Engineer: The target is the CheY-P phosphatase CheX from Bacillaceae, with this sequence: MSDSMIITKLLNSAVQSIKTVIPLTFTIGEPKRLNGNVVEAHLGVLVGMTGDCKGQTILKGPTNTFSQLALAMFGMPVENEILISFTGELGNMIAGNLSTFASEQGVEMDITPPTVWEGNTTLHNIKTPIELTMNFEGAGEMSLIISVA

The starting minibinder is: MKKIKPKDAKKEIAEIKKELIEKGVDPAGAESYAKFLVSAAINADKDPHALELYHKLAKRIEALQ

The two are predicted to dock like this:
Amino acid sequence: MSDSMIITKLLNSAVQSIKTVIPLTFTIGEPKRLNGNVVEAHLGVLVGMTGDCKGQTILKGPTNTFSQLALAMFGMPVENEILISFTGELGNMIAGNLSTFASEQGVEMDITPPTVWEGNTTLHNIKTPIELTMNFEGAGEMSLIISVA
Amino acid sequence: MKKIKPKDAKKEIAEIKKELIEKGVDPAGAESYAKFLVSAAINADKDPHALELYHKLAKRIEALQ
């Protein structure tokens, strides 16, 4: 299976996963290859992928977007300490569903526990990062990044 | 904390969703809440973020009574 076929399957699986996990209407931009092997974010979660491909799934965005997502999904505002926990579990659910949809397309993988970060952070060694930028109605902008080595 | 196996996830989600709806939670919100609670419960042994989220969500359900 070629690398471009794997990446296409992963991107399609990622969109399906987002639709499954987040019950908000959103628009989605065209996939964009980021320059260099770095990712910058204010709040985000990284989940590793192993198996038929090696890489990461990353969700990142403004803190307010994650706050508004939590509000929509739980029906109540959440404090900042819960927001970190929510971001971690959101990463687990999206990467887990991505893995399930990718398996249905013949790409077998396992996911790792999430790494959550807060604050201006530069993640290094994120190879061939492809970004999907989403805009959730009522919550704002969030990016999903797929990296396959 | 209740331990939930991944194979039982759909059943547990349905039971928790039903409880939340009976307590007056809107059905769409109840489904999202139940999904996160069950996912957090499954992941809690290996992920401190999941454990923390589970406790916060479970405490809120008790407060709805």

Analyst: All structures and effects discussed here come from computation, and none is an experimental measurement.

Engineer: What happens with isoleucine in place of the binder's Arg60, which lies on the third helix against the target's Met76?

Analyst: The replacement is predicted to weaken binding, so Arg60 stays. The design has no reliably modelled position on the target, which leaves its contacts unknown. Possibly isoleucine is too short to cover Met76 as arginine's long side chain does.

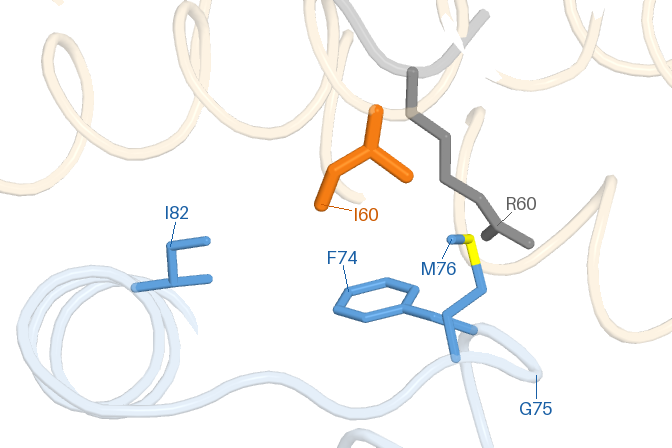
Isoleucine (orange) in place of the binder's Arg60 (gray), with target residues Phe74, Gly75, Met76 and Ile82 in blue. Throughout, dashed lines are the polar contacts of just the one model drawn; some don't hold up in repeat predictions, and the text doesn't count them.

Engineer: Asp47, in a binder loop, hydrogen bonds to the target's Asn92, touches Pro114 and sits near the similarly charged Glu89. What about proline there?

Analyst: Predicted binding is much weaker, and the arrangement of the complex becomes uncertain. Proline removes a possible charge repulsion, but it cannot make that side-chain hydrogen bond and it restricts the backbone, which may distort the loop.

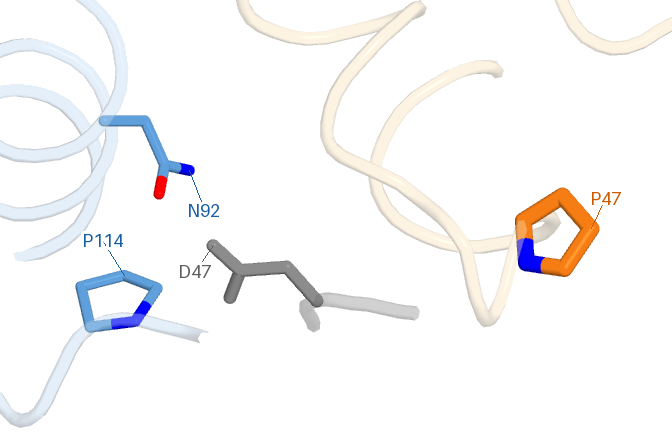
Proline in place of Asp47, overlaid on the parent's pose, with target residues Asn92 and Pro114.

Engineer: On the binder's second helix, Ser39 hydrogen bonds to the target's Glu89 and touches Met93. How does tyrosine fare in its place?

Analyst: It is predicted to be neutral, and the parent sequence keeps serine. Tyrosine still meets Met93 but gives up the hydrogen bond. Its larger surface may roughly compensate for that loss.

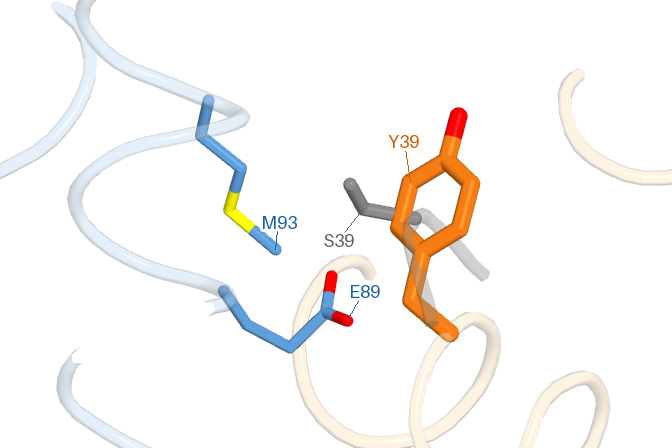
Tyrosine in place of Ser39, with target residues Glu89 and Met93.

Engineer: Phe36, on the same helix, sits among the target's Met73, Phe74, Phe86, Glu89, Leu90 and Met93. What if it becomes serine?

Analyst: That is predicted to weaken binding, and no dependable binding geometry emerges. A small polar side chain would probably leave this largely hydrophobic pocket unfilled.

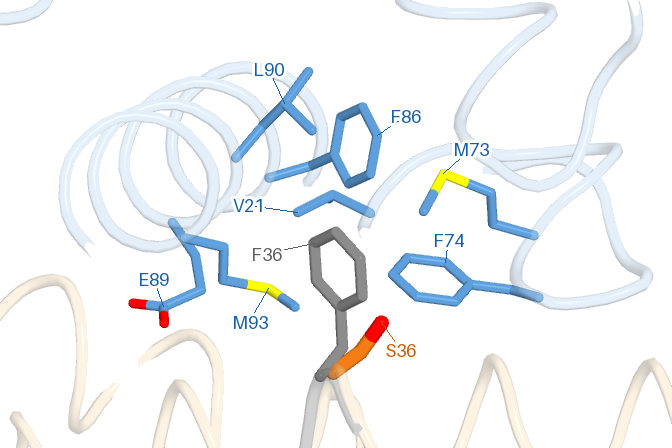
Serine in place of Phe36, overlaid on the parent's pose, with target residues including Met73, Phe74, Phe86 and Leu90.

Engineer: Lys56, on the binder's third helix, touches the target's Ile82. What does phenylalanine do in its place?

Analyst: Predicted binding is stronger, and this design becomes the parent sequence. Phe56 keeps the Ile82 contact and also reaches the target's Met76 and Val78. All three are nonpolar, so they likely suit an aromatic ring better than a charged lysine. Elsewhere, the binder's Lys35 gains a hydrogen bond to the backbone of target Thr20, and the binder's Glu52 comes against target Glu81.

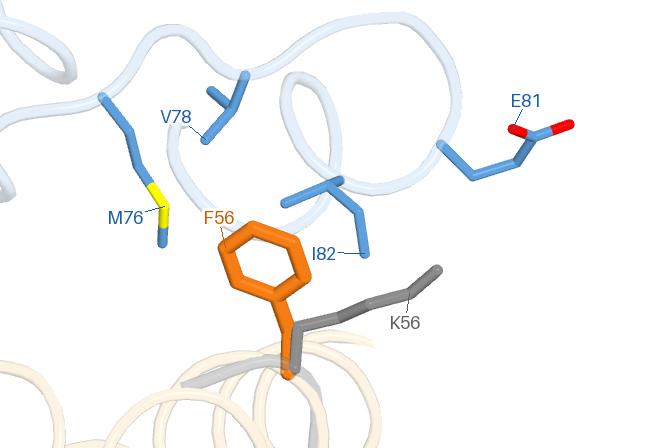
Phenylalanine in place of Lys56, with target residues Met76, Val78, Glu81 and Ile82.

Engineer: Besides meeting Glu81, that third-helix Glu52 touches the target's Ile82 and hydrogen bonds to Ser85. How about lysine in place of Glu52?

Analyst: Predicted binding is about the same, so the replacement is not carried forward. Lysine forms a salt bridge with Glu81 and stays against Ile82, but loses the bond to Ser85. One polar interaction may simply be offsetting another.

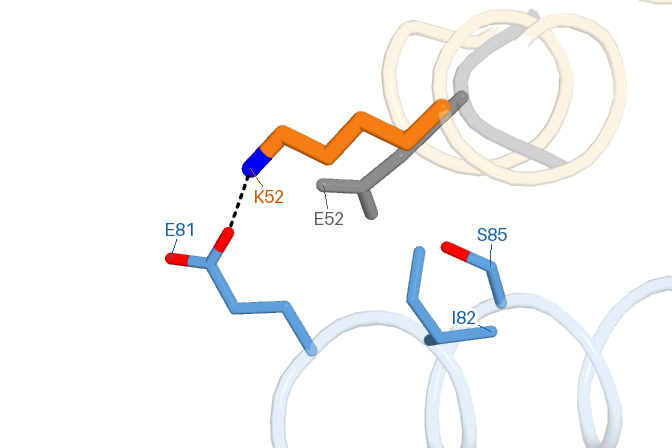
Lysine in place of Glu52, with target residues Glu81, Ile82 and Ser85.

Engineer: And valine in place of the binder's Phe56, which now spans the target's Met76, Val78 and Ile82?

Analyst: That is predicted to be deleterious. Valine reaches only Ile82, and the binder's Asp47 also loses touch with target Pro114. Being hydrophobic seems insufficient here without the size to span the patch.

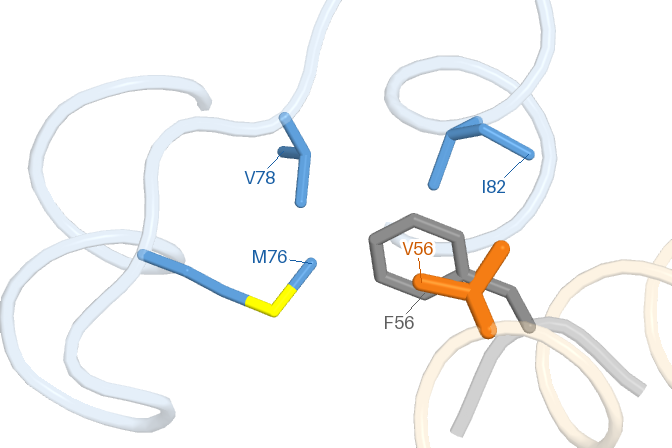
Valine in place of Phe56, with target residues Met76, Val78 and Ile82.

Engineer: Leu53, on the binder's third helix, rests against the target's Phe86 and Glu89. What follows from threonine there?

Analyst: Predicted binding is weaker. Threonine keeps the Glu89 contact and hydrogen bonds to the backbone of target Ser85, but no longer reaches Phe86. The binder's His49 and Glu52 also rearrange their contacts, with His49 losing a backbone hydrogen bond to Ser85. The new polar contact apparently does not repay the lost nonpolar packing.

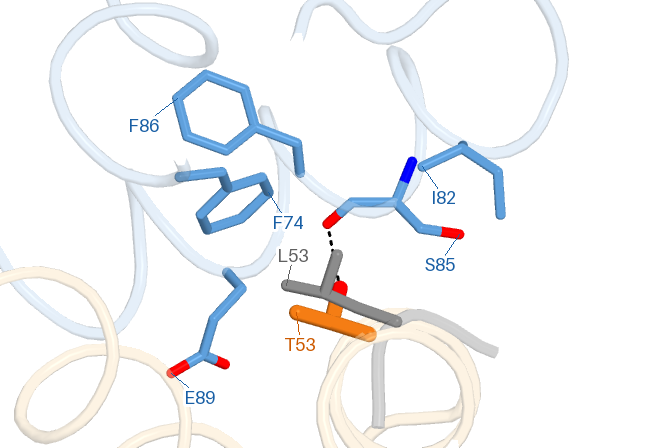
Threonine in place of Leu53, with target residues including Ser85, Phe86 and Glu89.

Engineer: Tyr33, on the binder's second helix, lies against the target's Phe74. What is the effect of isoleucine in its place?

Analyst: It is predicted to strengthen binding, and Ile33 joins Phe56 in the parent sequence. Isoleucine touches the same Phe74, so the contacts alone do not explain the gain. A compact, wholly nonpolar side chain might fit that ring more closely.

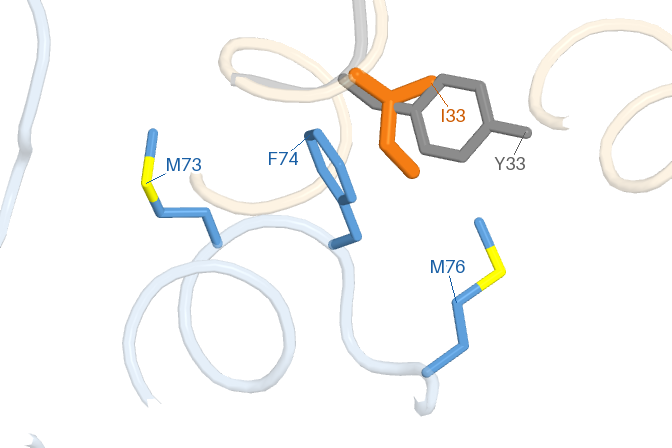
Isoleucine in place of Tyr33, with target residues Met73, Phe74 and Met76.

Engineer: Ala50, on the binder's third helix, only grazes the target's Glu89. What about arginine there?

Analyst: The replacement is predicted to be strongly deleterious. Arginine does form a salt bridge with Glu89, and the binder's Leu53 and Arg60 gain contacts. However, the binder's Asn43 loses its hydrogen bond to Glu89, and its Asp47 parts from target Glu89 and Pro114. The bulky side chain may be disrupting its neighbors at a cost greater than the salt bridge is worth.

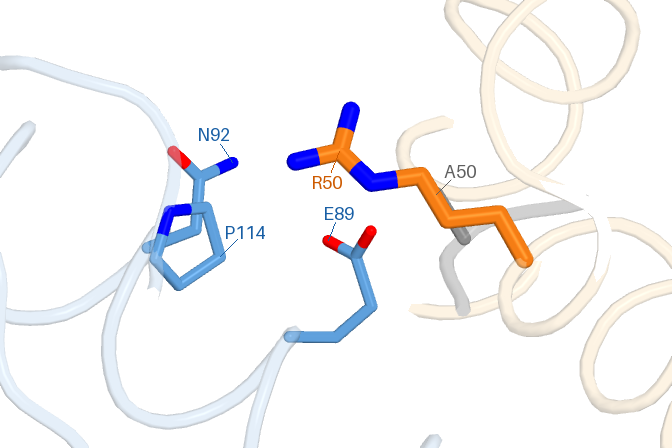
Arginine in place of Ala50, with target residues Glu89, Asn92 and Pro114.

Engineer: The binder's Phe36 now touches the target's Val21 along with the rest of its pocket. How does histidine do in its place?

Analyst: Predicted binding is far weaker, and the binder cannot be placed with any certainty. Histidine retains a flat ring, but a smaller and more polar one, whose nitrogens are probably costly to bury among hydrophobic residues.

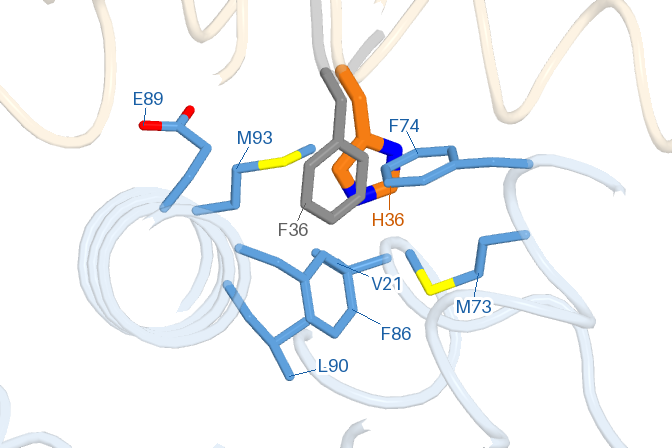
Histidine in place of Phe36, with target residues including Val21, Met73, Phe74 and Phe86.

Engineer: Ser32, on the binder's second helix, contacts the target's Met73. What if methionine replaces it?

Analyst: That is predicted to weaken binding greatly. Methionine keeps the Met73 contact and adds target Pro23, but the binder's Lys35 loses its bond to the Thr20 backbone, and Phe36 loses contact with Val21. The longer side chain may wedge this part of the helix away from the target.

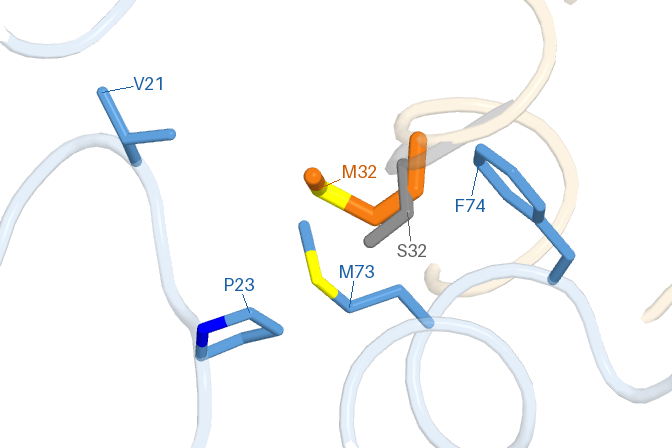
Methionine in place of Ser32, with target residues Val21, Pro23, Met73 and Phe74.

Engineer: His49, on the binder's third helix, lies against the target's Ser85 and Val116. What does glutamate do there?

Analyst: It is predicted to be deleterious. Glutamate hydrogen bonds to Ser85 through both backbone and side chain, but leaves Val116. The lost packing may matter more than those bonds, and another negative charge near the target's Glu81 could also be unfavorable.

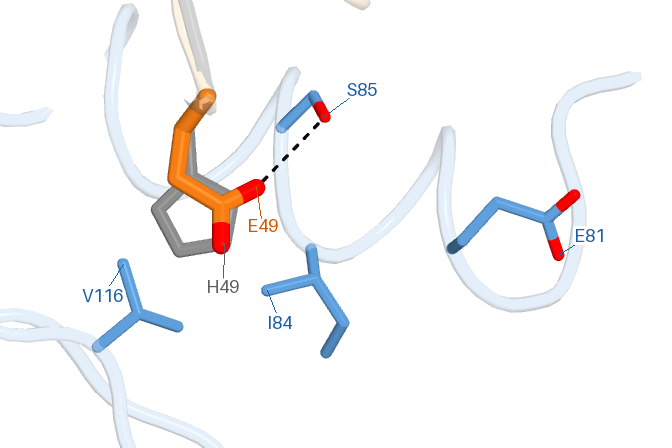
Glutamate in place of His49, with target residues Glu81, Ile84, Ser85 and Val116.

Engineer: The binder's Ser39 still bonds to target Glu89 and touches Met93. What about phenylalanine in its place?

Analyst: Predicted binding is weaker. Like tyrosine, phenylalanine meets Met93 and forfeits the hydrogen bond. Here the binder's Asn43 also loses its bond to Glu89, although its Ala50 gains packing and a backbone bond there. Losing both side-chain bonds may explain the difference from tyrosine, but the two designs have different parent sequences, so the comparison is loose.

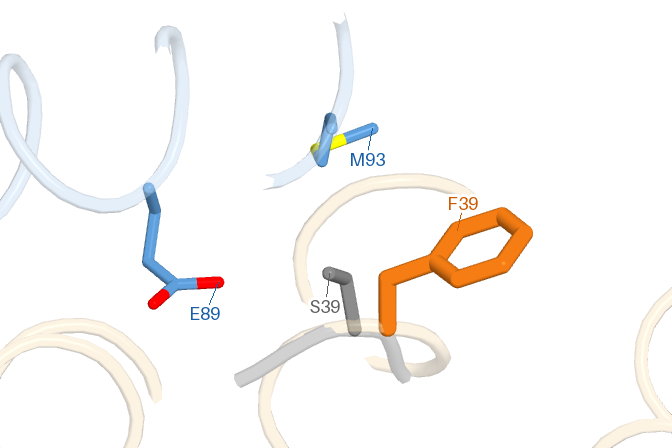
Phenylalanine in place of Ser39, with target residues Glu89 and Met93.

Engineer: How does leucine fare in place of the binder's Phe36, in the pocket around the target's Phe74, Phe86 and Leu90?

Analyst: It is predicted to weaken binding sharply, with no trustworthy model of the complex. Taken with serine and histidine, this suggests that the pocket needs phenylalanine's size and flat shape as well as its hydrophobicity.

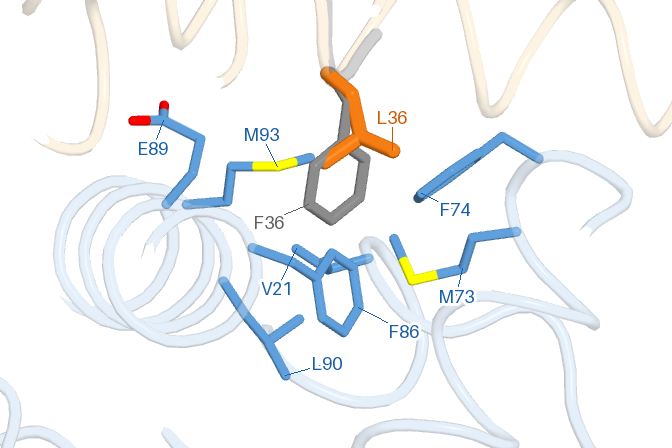
Leucine in place of Phe36, with target residues including Phe74, Phe86, Leu90 and Met93.

Engineer: Gly29, on the binder's second helix, makes only marginal contact with the target's Met73. What happens with asparagine there?

Analyst: The replacement is predicted to be beneficial, and it enters the parent sequence. Asn29 hydrogen bonds to the backbone of the target's Ala72 and Met73 and rests against Phe74. It probably helps by supplying polar partners for the target's backbone where glycine has no side chain to offer.

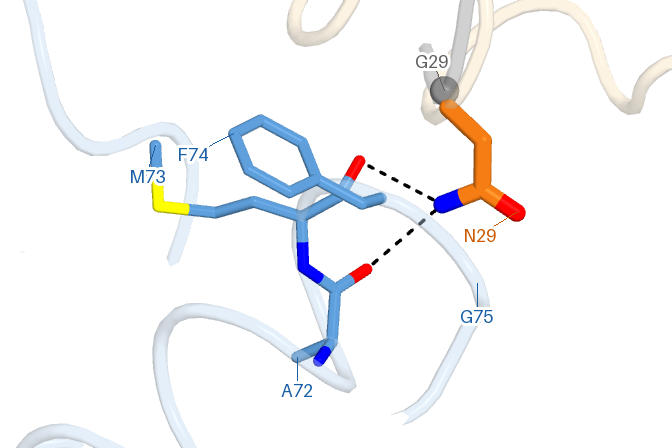
Asparagine in place of Gly29, with target residues Ala72, Met73, Phe74 and Gly75.

Engineer: Which design ranks highest overall?

Analyst: The one with asparagine in place of Gly29, isoleucine in place of Tyr33 and phenylalanine in place of Lys56. Its predicted binding is much stronger than that of the starting design, and its interface is modelled with confidence. Its sequence is: MKKIKPKDAKKEIAEIKKELIEKGVDPANAESIAKFLVSAAINADKDPHALELYHFLAKRIEALQ

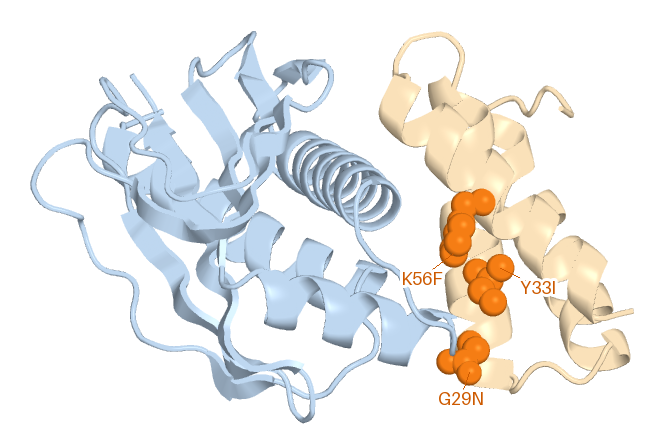
The whole final complex, with the target in pale blue, the binder in pale orange and the side chains that differ from the start as orange spheres.

Engineer: So what does this target want from a binder?

Analyst: The predictions favor two helices presenting well-fitted nonpolar side chains. At the center, the binder's Phe36 fills the pocket lined by the target's Val21, Met73, Phe74, Phe86, Leu90 and Met93. A second phenylalanine at binder position 56 spans target Met76, Val78 and Ile82. Around these, the favored binder residues are Ile33 against target Phe74, Leu53 against Phe86, Arg60 along Met76 and His49 beside Val116.

They also favor short polar side chains around that core. The binder's Asn29 bonds to the target's backbone, its Ser39 and Asn43 bond to target Glu89, and aspartate is preferred to proline at loop position 47. There is some tolerance at binder positions 39 and 52, where tyrosine and lysine, respectively, are predicted to be neutral.

The predictions argue against shrinking the side chains at binder positions 36, 53 and 56, and against long ones where Ser32 and Ala50 sit. An added salt bridge or hydrogen bond is not expected to strengthen binding here if it displaces useful contacts already in place.